# Fitting a nanobody to a Liquorilactobacillus DUF2922 protein

A phenylalanine, flanked in its loop by two isoleucines, marked the site studied here on a DUF2922 domain-containing protein from Liquorilactobacillus. The target sequence may represent a single domain of that protein. All structures and binding effects described here were predicted by computation, and none was measured.

Target sequence: MKQLDLVFAGQTGQIKHHLRLNYINNSLDKETVLKAMQDITELGIFIDKKGEKLYDRPLSAQYVDKQETPIITA

Starting nanobody: QVQLQESGGGSVQAGGSLTLSCAASGYISSTYIAGWFRQAPGKENEGVAAIISYDDTTTYADSVKGRFTISRDNAKDTVYLRMNSLKPEDTAIYYCASQEIVLENLRTYTYWGQGTQVTVSS

Structure prediction before any mutation:
Amino acid sequence: MKQLDLVFAGQTGQIKHHLRLNYINNSLDKETVLKAMQDITELGIFIDKKGEKLYDRPLSAQYVDKQETPIITA
Amino acid sequence: QVQLQESGGGSVQAGGSLTLSCAASGYISSTYIAGWFRQAPGKENEGVAAIISYDDTTTYADSVKGRFTISRDNAKDTVYLRMNSLKPEDTAIYYCASQEIVLENLRTYTYWGQGTQVTVSS
């Protein structure tokens, strides 16, 4: 299972916000990921207590690979 | 094509309650971000509340926190905004918006409802 962790700056630029997507294709290119992040920032629907956007500017994106390595199977 | 259908708007006296619904039809993904914006005459559009379908994370504008509750019905792809303790300054056209995320290719699609009027009289 692959998780894609999208990291955004909030509107003030001081706090990072994560949007994590499970069951993601692990072969997406940079341009595709950045386009999706930009679409999310353009919608602007997530706001904090002060009315400032949570997802204002893309910062980074990384895959998180979750694996189980069995030691005991019973 | 996805359609968002808002309902539940109307007129109410200050202190009253309304529940808005936003029913989506045609999503191809179970992953979406959805919520509500509002626009009063002569004012800019402002976000009110939002929810993420995969973990039900919610956010609220400070002006509505404690009075409004966003929720969803996963089985119907419907998002609700329960508005309590309404004030005249809540008067606006309320727009449902959503952003569907297709996980295979990370394509995103943004949808808007037609708007529903909420009027709160003193």

Residues were numbered sequentially along each chain, without an antibody numbering scheme. Each replacement was made in the nanobody and judged against the working design, the best up to that point. The starting nanobody could not be placed on the target with confidence.

## Design 1: I52F

I52F, in CDR2, was expected to enhance affinity. The nanobody now took up a defined position, with F52 against the target's strand residues L19 and L21 and loop residue F46. The broad ring probably bridged these nonpolar groups better than isoleucine could. This became the working design.

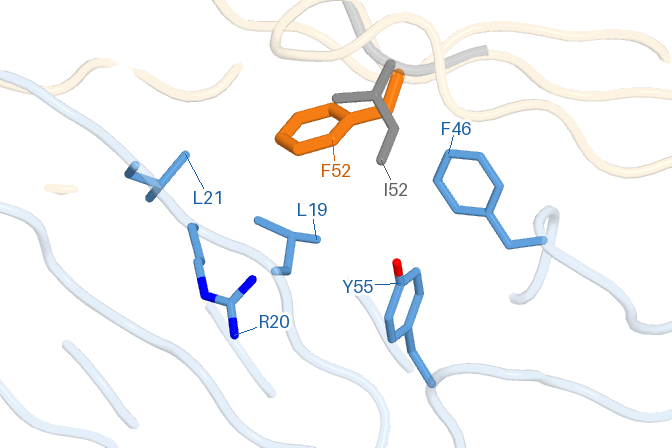
I52F near target L19, L21 and F46, with the old side chain gray, the new one orange and target residues blue. Only one of the repeated predictions is pictured each time, with dashes for its possible hydrogen bonds; the text follows the consensus of the predictions, so the two can differ.

## Design 2: T59L

With T59L in CDR2, the modelled interaction became much weaker. T59 had rested against target F46 and I47 and hydrogen-bonded to the I47 backbone. Leucine has no hydroxyl to make that bond, which may explain why no reliable binding arrangement emerged.

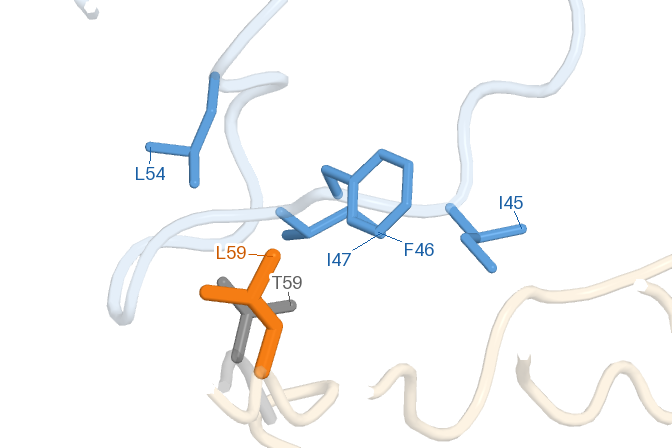
T59L beside target I45, F46, I47 and L54.

## Design 3: L106I

The CDR3 replacement L106I was expected to reduce affinity. L106 had nestled among target L4, L28 and the helix residues V33 and A36, whereas the variant's position was uncertain. Isoleucine is equally large but branches nearer the backbone, so shape probably mattered here.

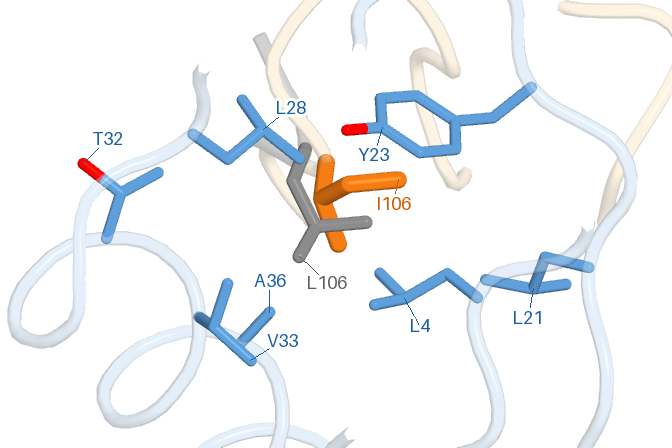
L106I among target L4, L28, V33 and A36.

## Design 4: A50L

A50L, in CDR2, weakened the modelled interaction. Alanine's methyl group already reached target I45 and F46. With leucine the complex was no longer well defined, suggesting little room for a larger group.

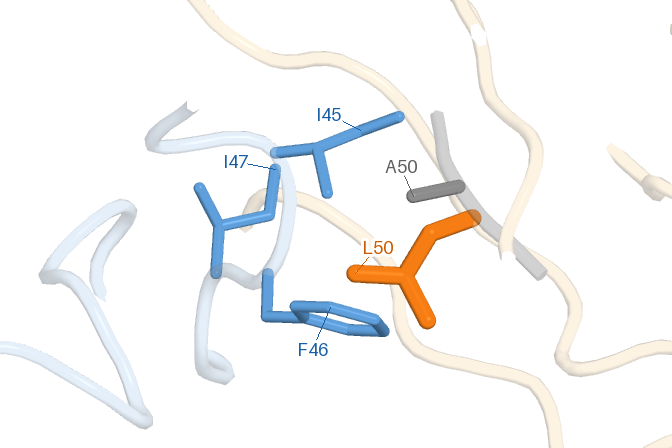
A50L next to target I45, F46 and I47.

## Design 5: L103Y

Predicted affinity fell with L103Y in CDR3. L103 had lain against target L21 and I24, and the variant found no dependable placement. A rigid ring with a polar tip may have suited this aliphatic patch poorly.

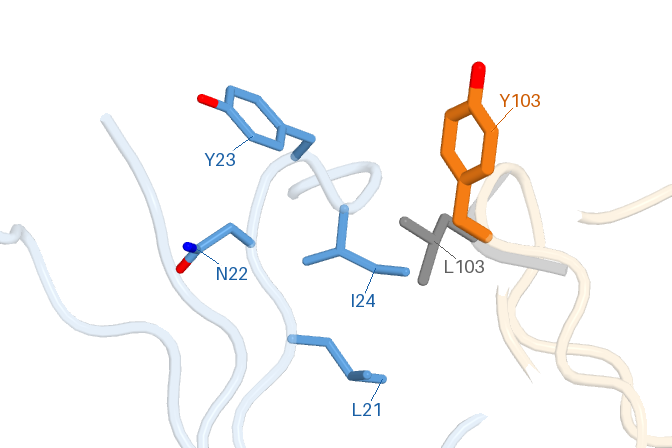
L103Y alongside target L21, N22, Y23 and I24.

## Design 6: L103A

L103A was expected to reduce affinity too. The binding arrangement was again uncertain, and alanine was probably too short to span target L21 and I24. Leucine thus outperformed both a larger and a smaller residue.

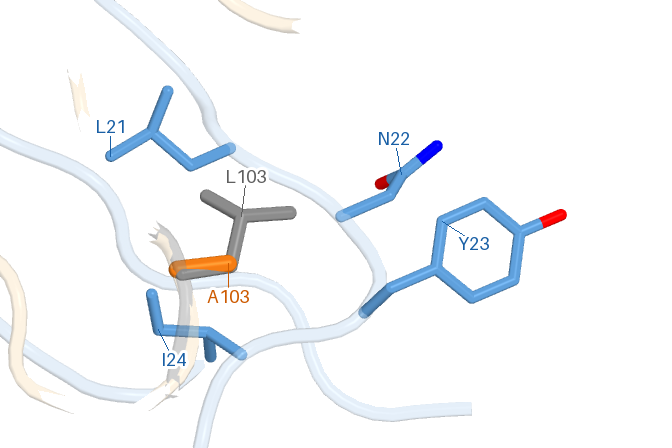
L103A with target residues L21 through I24.

## Design 7: L106N

L106N made the modelled interaction far weaker and left the complex poorly defined. Asparagine resembles leucine in outline, but its amide would be costly to bury among target L4, L28, V33 and A36. Together with L106I, this suggested a need for both leucine's shape and its nonpolar character.

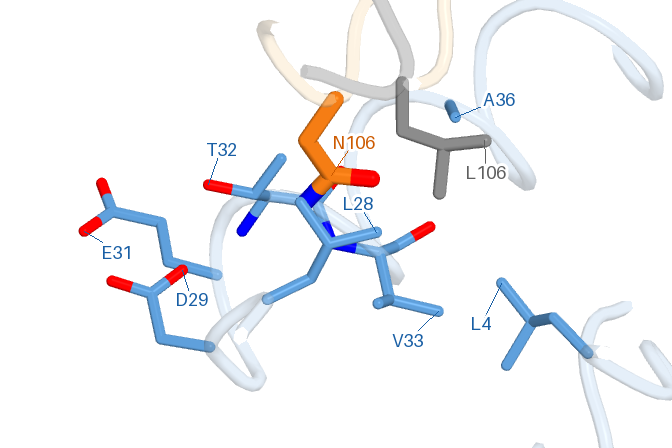
L106N, laid onto the earlier design's pose, near target L4, L28, V33 and A36.

## Design 8: F52G

F52G lowered predicted affinity. Glycine left no side chain to meet target L19, L21 and F46, and the nanobody lost its defined placement. Added backbone flexibility may also have contributed.

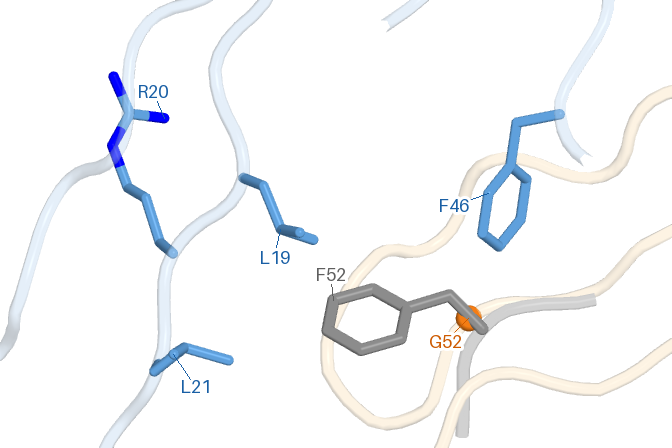
F52G facing target L19, R20, L21 and F46.

## Design 9: T108I

The modelled interaction grew stronger with T108I in CDR3. T108 had touched the target helix at A36 and D39 and hydrogen-bonded to D39. Isoleucine kept both contacts without the bond, so extra nonpolar surface apparently outweighed its loss. Elsewhere, nanobody W112 gained contact with target L43, while Q99 parted from target I40 and L106 from target L4. The replacement joined I52F in the working design.

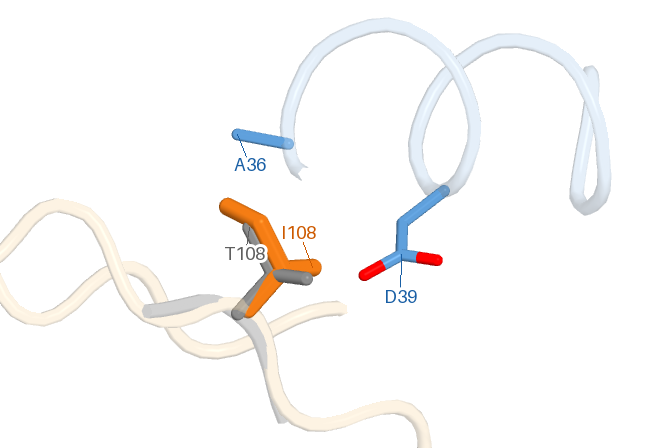
T108I beside target A36 and D39.

## Design 10: G35V

G35V, in CDR1, was expected to reduce affinity sharply. G35 had only grazed target I45, and with valine no trustworthy complex emerged. So faint a contact explained little, although a branched side chain may have crowded the interface or the nanobody itself.

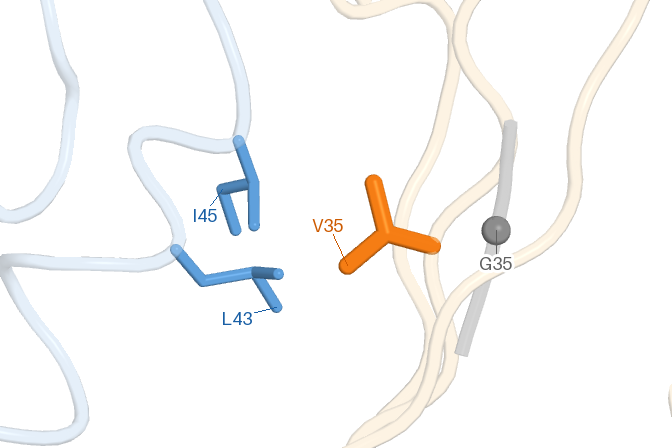
G35V near target L43 and I45.

## Design 11: Q99L

A large drop in predicted affinity followed Q99L in CDR3. Q99 had hydrogen-bonded to the backbone of target D39 while leaning on L43. Leucine could offer only nonpolar contact, and the variant's position was unresolved, suggesting that the amide helped anchor the loop.

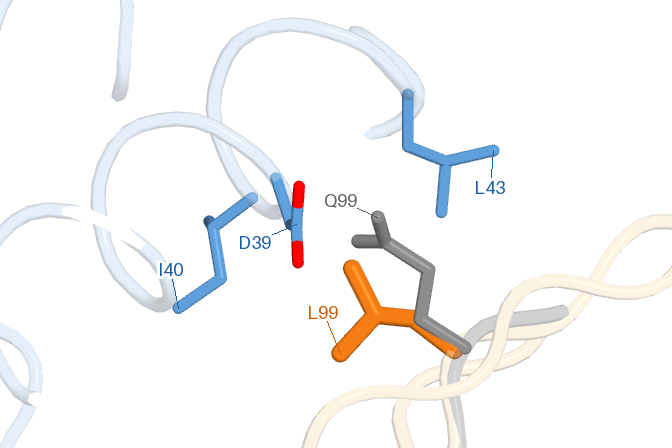
Q99L by target D39, I40 and L43.

## Design 12: Y54Q

Y54Q, in CDR2, was expected to enhance affinity greatly. Y54 had contacted target N22, hydrogen-bonding to both its side chain and its backbone. Q54 kept the packing and the backbone bond, and exchanged the side-chain bond for one to the backbone of target R20. Nanobody I101 also gained contact with target L21. A flexible amide, able to donate and accept hydrogen bonds, probably matched this strand's backbone well. The working design now carried I52F, T108I and Y54Q.

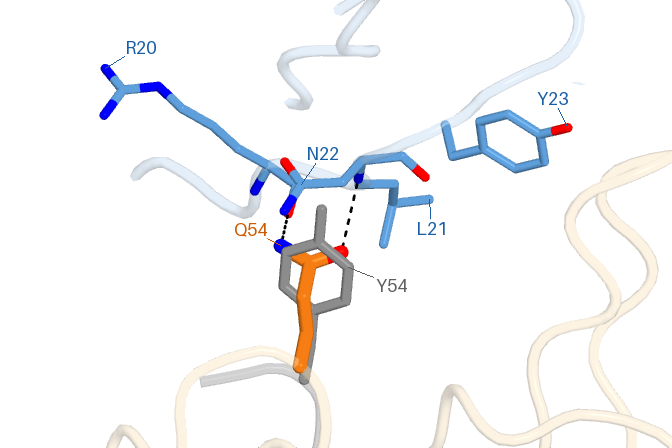
Y54Q along target R20, L21, N22 and Y23.

## Design 13: F52S

F52S left the modelled interaction much weaker. Where phenylalanine had engaged target L19, L21 and F46, serine merely brushed F46. As with glycine, the likely cost was leaving that hydrophobic patch uncovered.

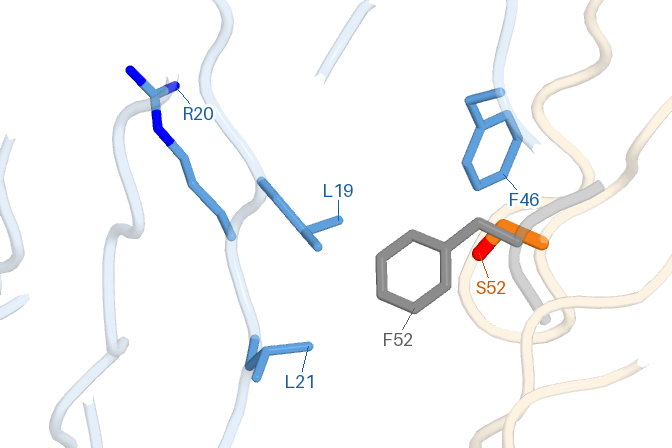
F52S opposite target L19, L21 and F46.

## Design 14: S98F

S98F, in CDR3, was expected to reduce affinity. S98 had made marginal contact with target L43, and phenylalanine made no consistent contact with the target, although neighbouring Q99 regained target I40. The contacts did not account for the decline.

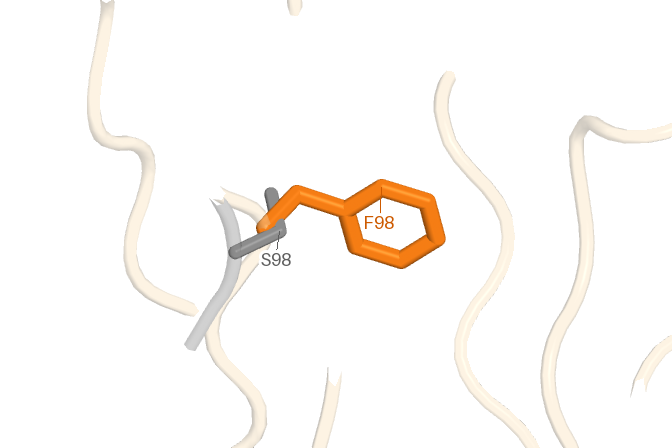
S98F, with no target residue close enough to be drawn.

## Design 15: Q99V

With Q99V, predicted affinity fell steeply. Valine still touched target L43 but could not hydrogen-bond to the D39 backbone. A new contact between nanobody L103 and target Y23 did not compensate, again pointing to the value of glutamine's amide.

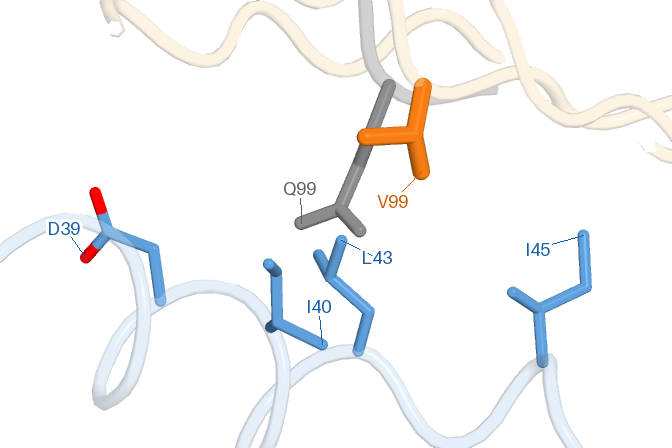
Q99V near target D39, I40, L43 and I45.

## Design 16: A50F

The modelled interaction weakened greatly with A50F. The ring contacted target I45 and I47, whereas alanine had met I45 and F46. Nanobody T59 lost its F46 contact and its bond to the I47 backbone, and framework residue F37 lost target L43. Nanobody I33 and I108 gained target I45 and I40, respectively, but the added bulk appeared to dislodge more valuable contacts.

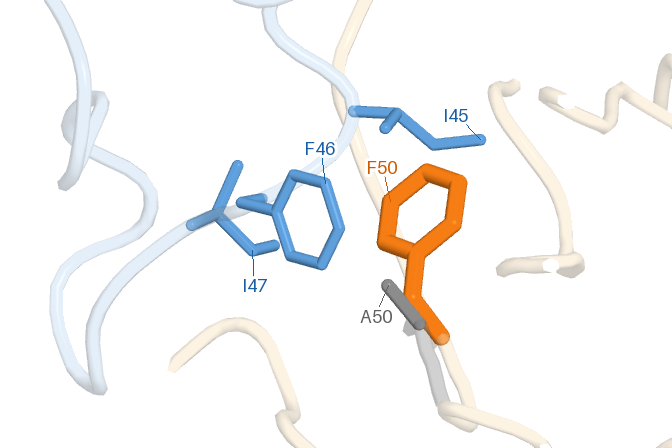
A50F against target I45, F46 and I47.

## Design 17: Q99L

Q99L, now in a working design containing Y54Q, was again expected to reduce affinity, though less severely than before. Leucine packed against target I40 and L43, while nanobody I33 gained target L19 and F37 gained target G44. However, the bond to the D39 backbone disappeared, as did that from nanobody T59 to the target's I47 backbone. Added packing apparently could not replace those bonds.

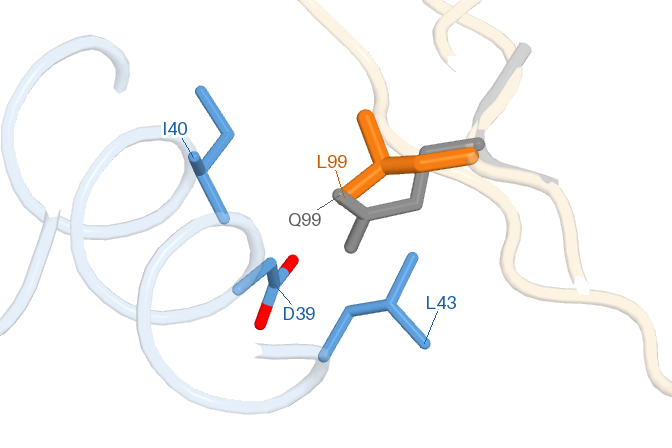
Q99L beside target D39, I40 and L43.

## The resulting nanobody

Design 12, combining I52F, T108I and Y54Q, was the best overall. Its interface was predicted with confidence, and its modelled interaction was far stronger than that of the starting nanobody.

Final sequence: QVQLQESGGGSVQAGGSLTLSCAASGYISSTYIAGWFRQAPGKENEGVAAIFSQDDTTTYADSVKGRFTISRDNAKDTVYLRMNSLKPEDTAIYYCASQEIVLENLRIYTYWGQGTQVTVSS

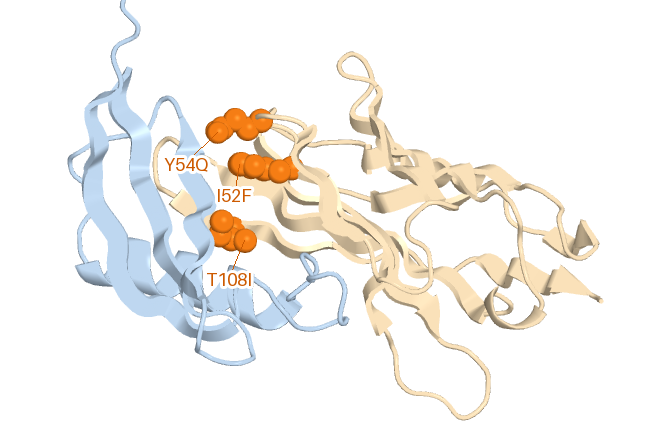
The whole final complex, with the target pale blue, the nanobody pale orange and side chains that differ from the start as orange spheres.

## What the predictions favored

The target presented a hydrophobic surface with polar backbone groups along its borders. The predictions favored an aromatic ring at nanobody position 52, covering target L19, L21 and F46. They preferred leucine at 103 against L21 and I24, leucine at 106 against L28, V33 and A36, and isoleucine at 108 against A36 and D39.

Three polar nanobody residues appeared to secure this packing by bonding to the target's backbone: Q54 to R20 and N22, T59 to I47, and Q99 to D39. Further contacts, never tested by replacement, came from nanobody I33, F37, I101 and W112, which packed on the hydrophobic surface, and from D62 and E104, whose backbones bonded to target K49 and N25, respectively.

The predictions argued against added bulk at nanobody positions 35, 50 and 98, small residues at 52, and the changes of size, branching or polarity tried at 103 and 106. They also disfavored nonpolar substitutes for T59 and Q99. Trading a hydrogen bond for nonpolar surface paid off at 108, but the bonds to the target's backbone appeared worth keeping.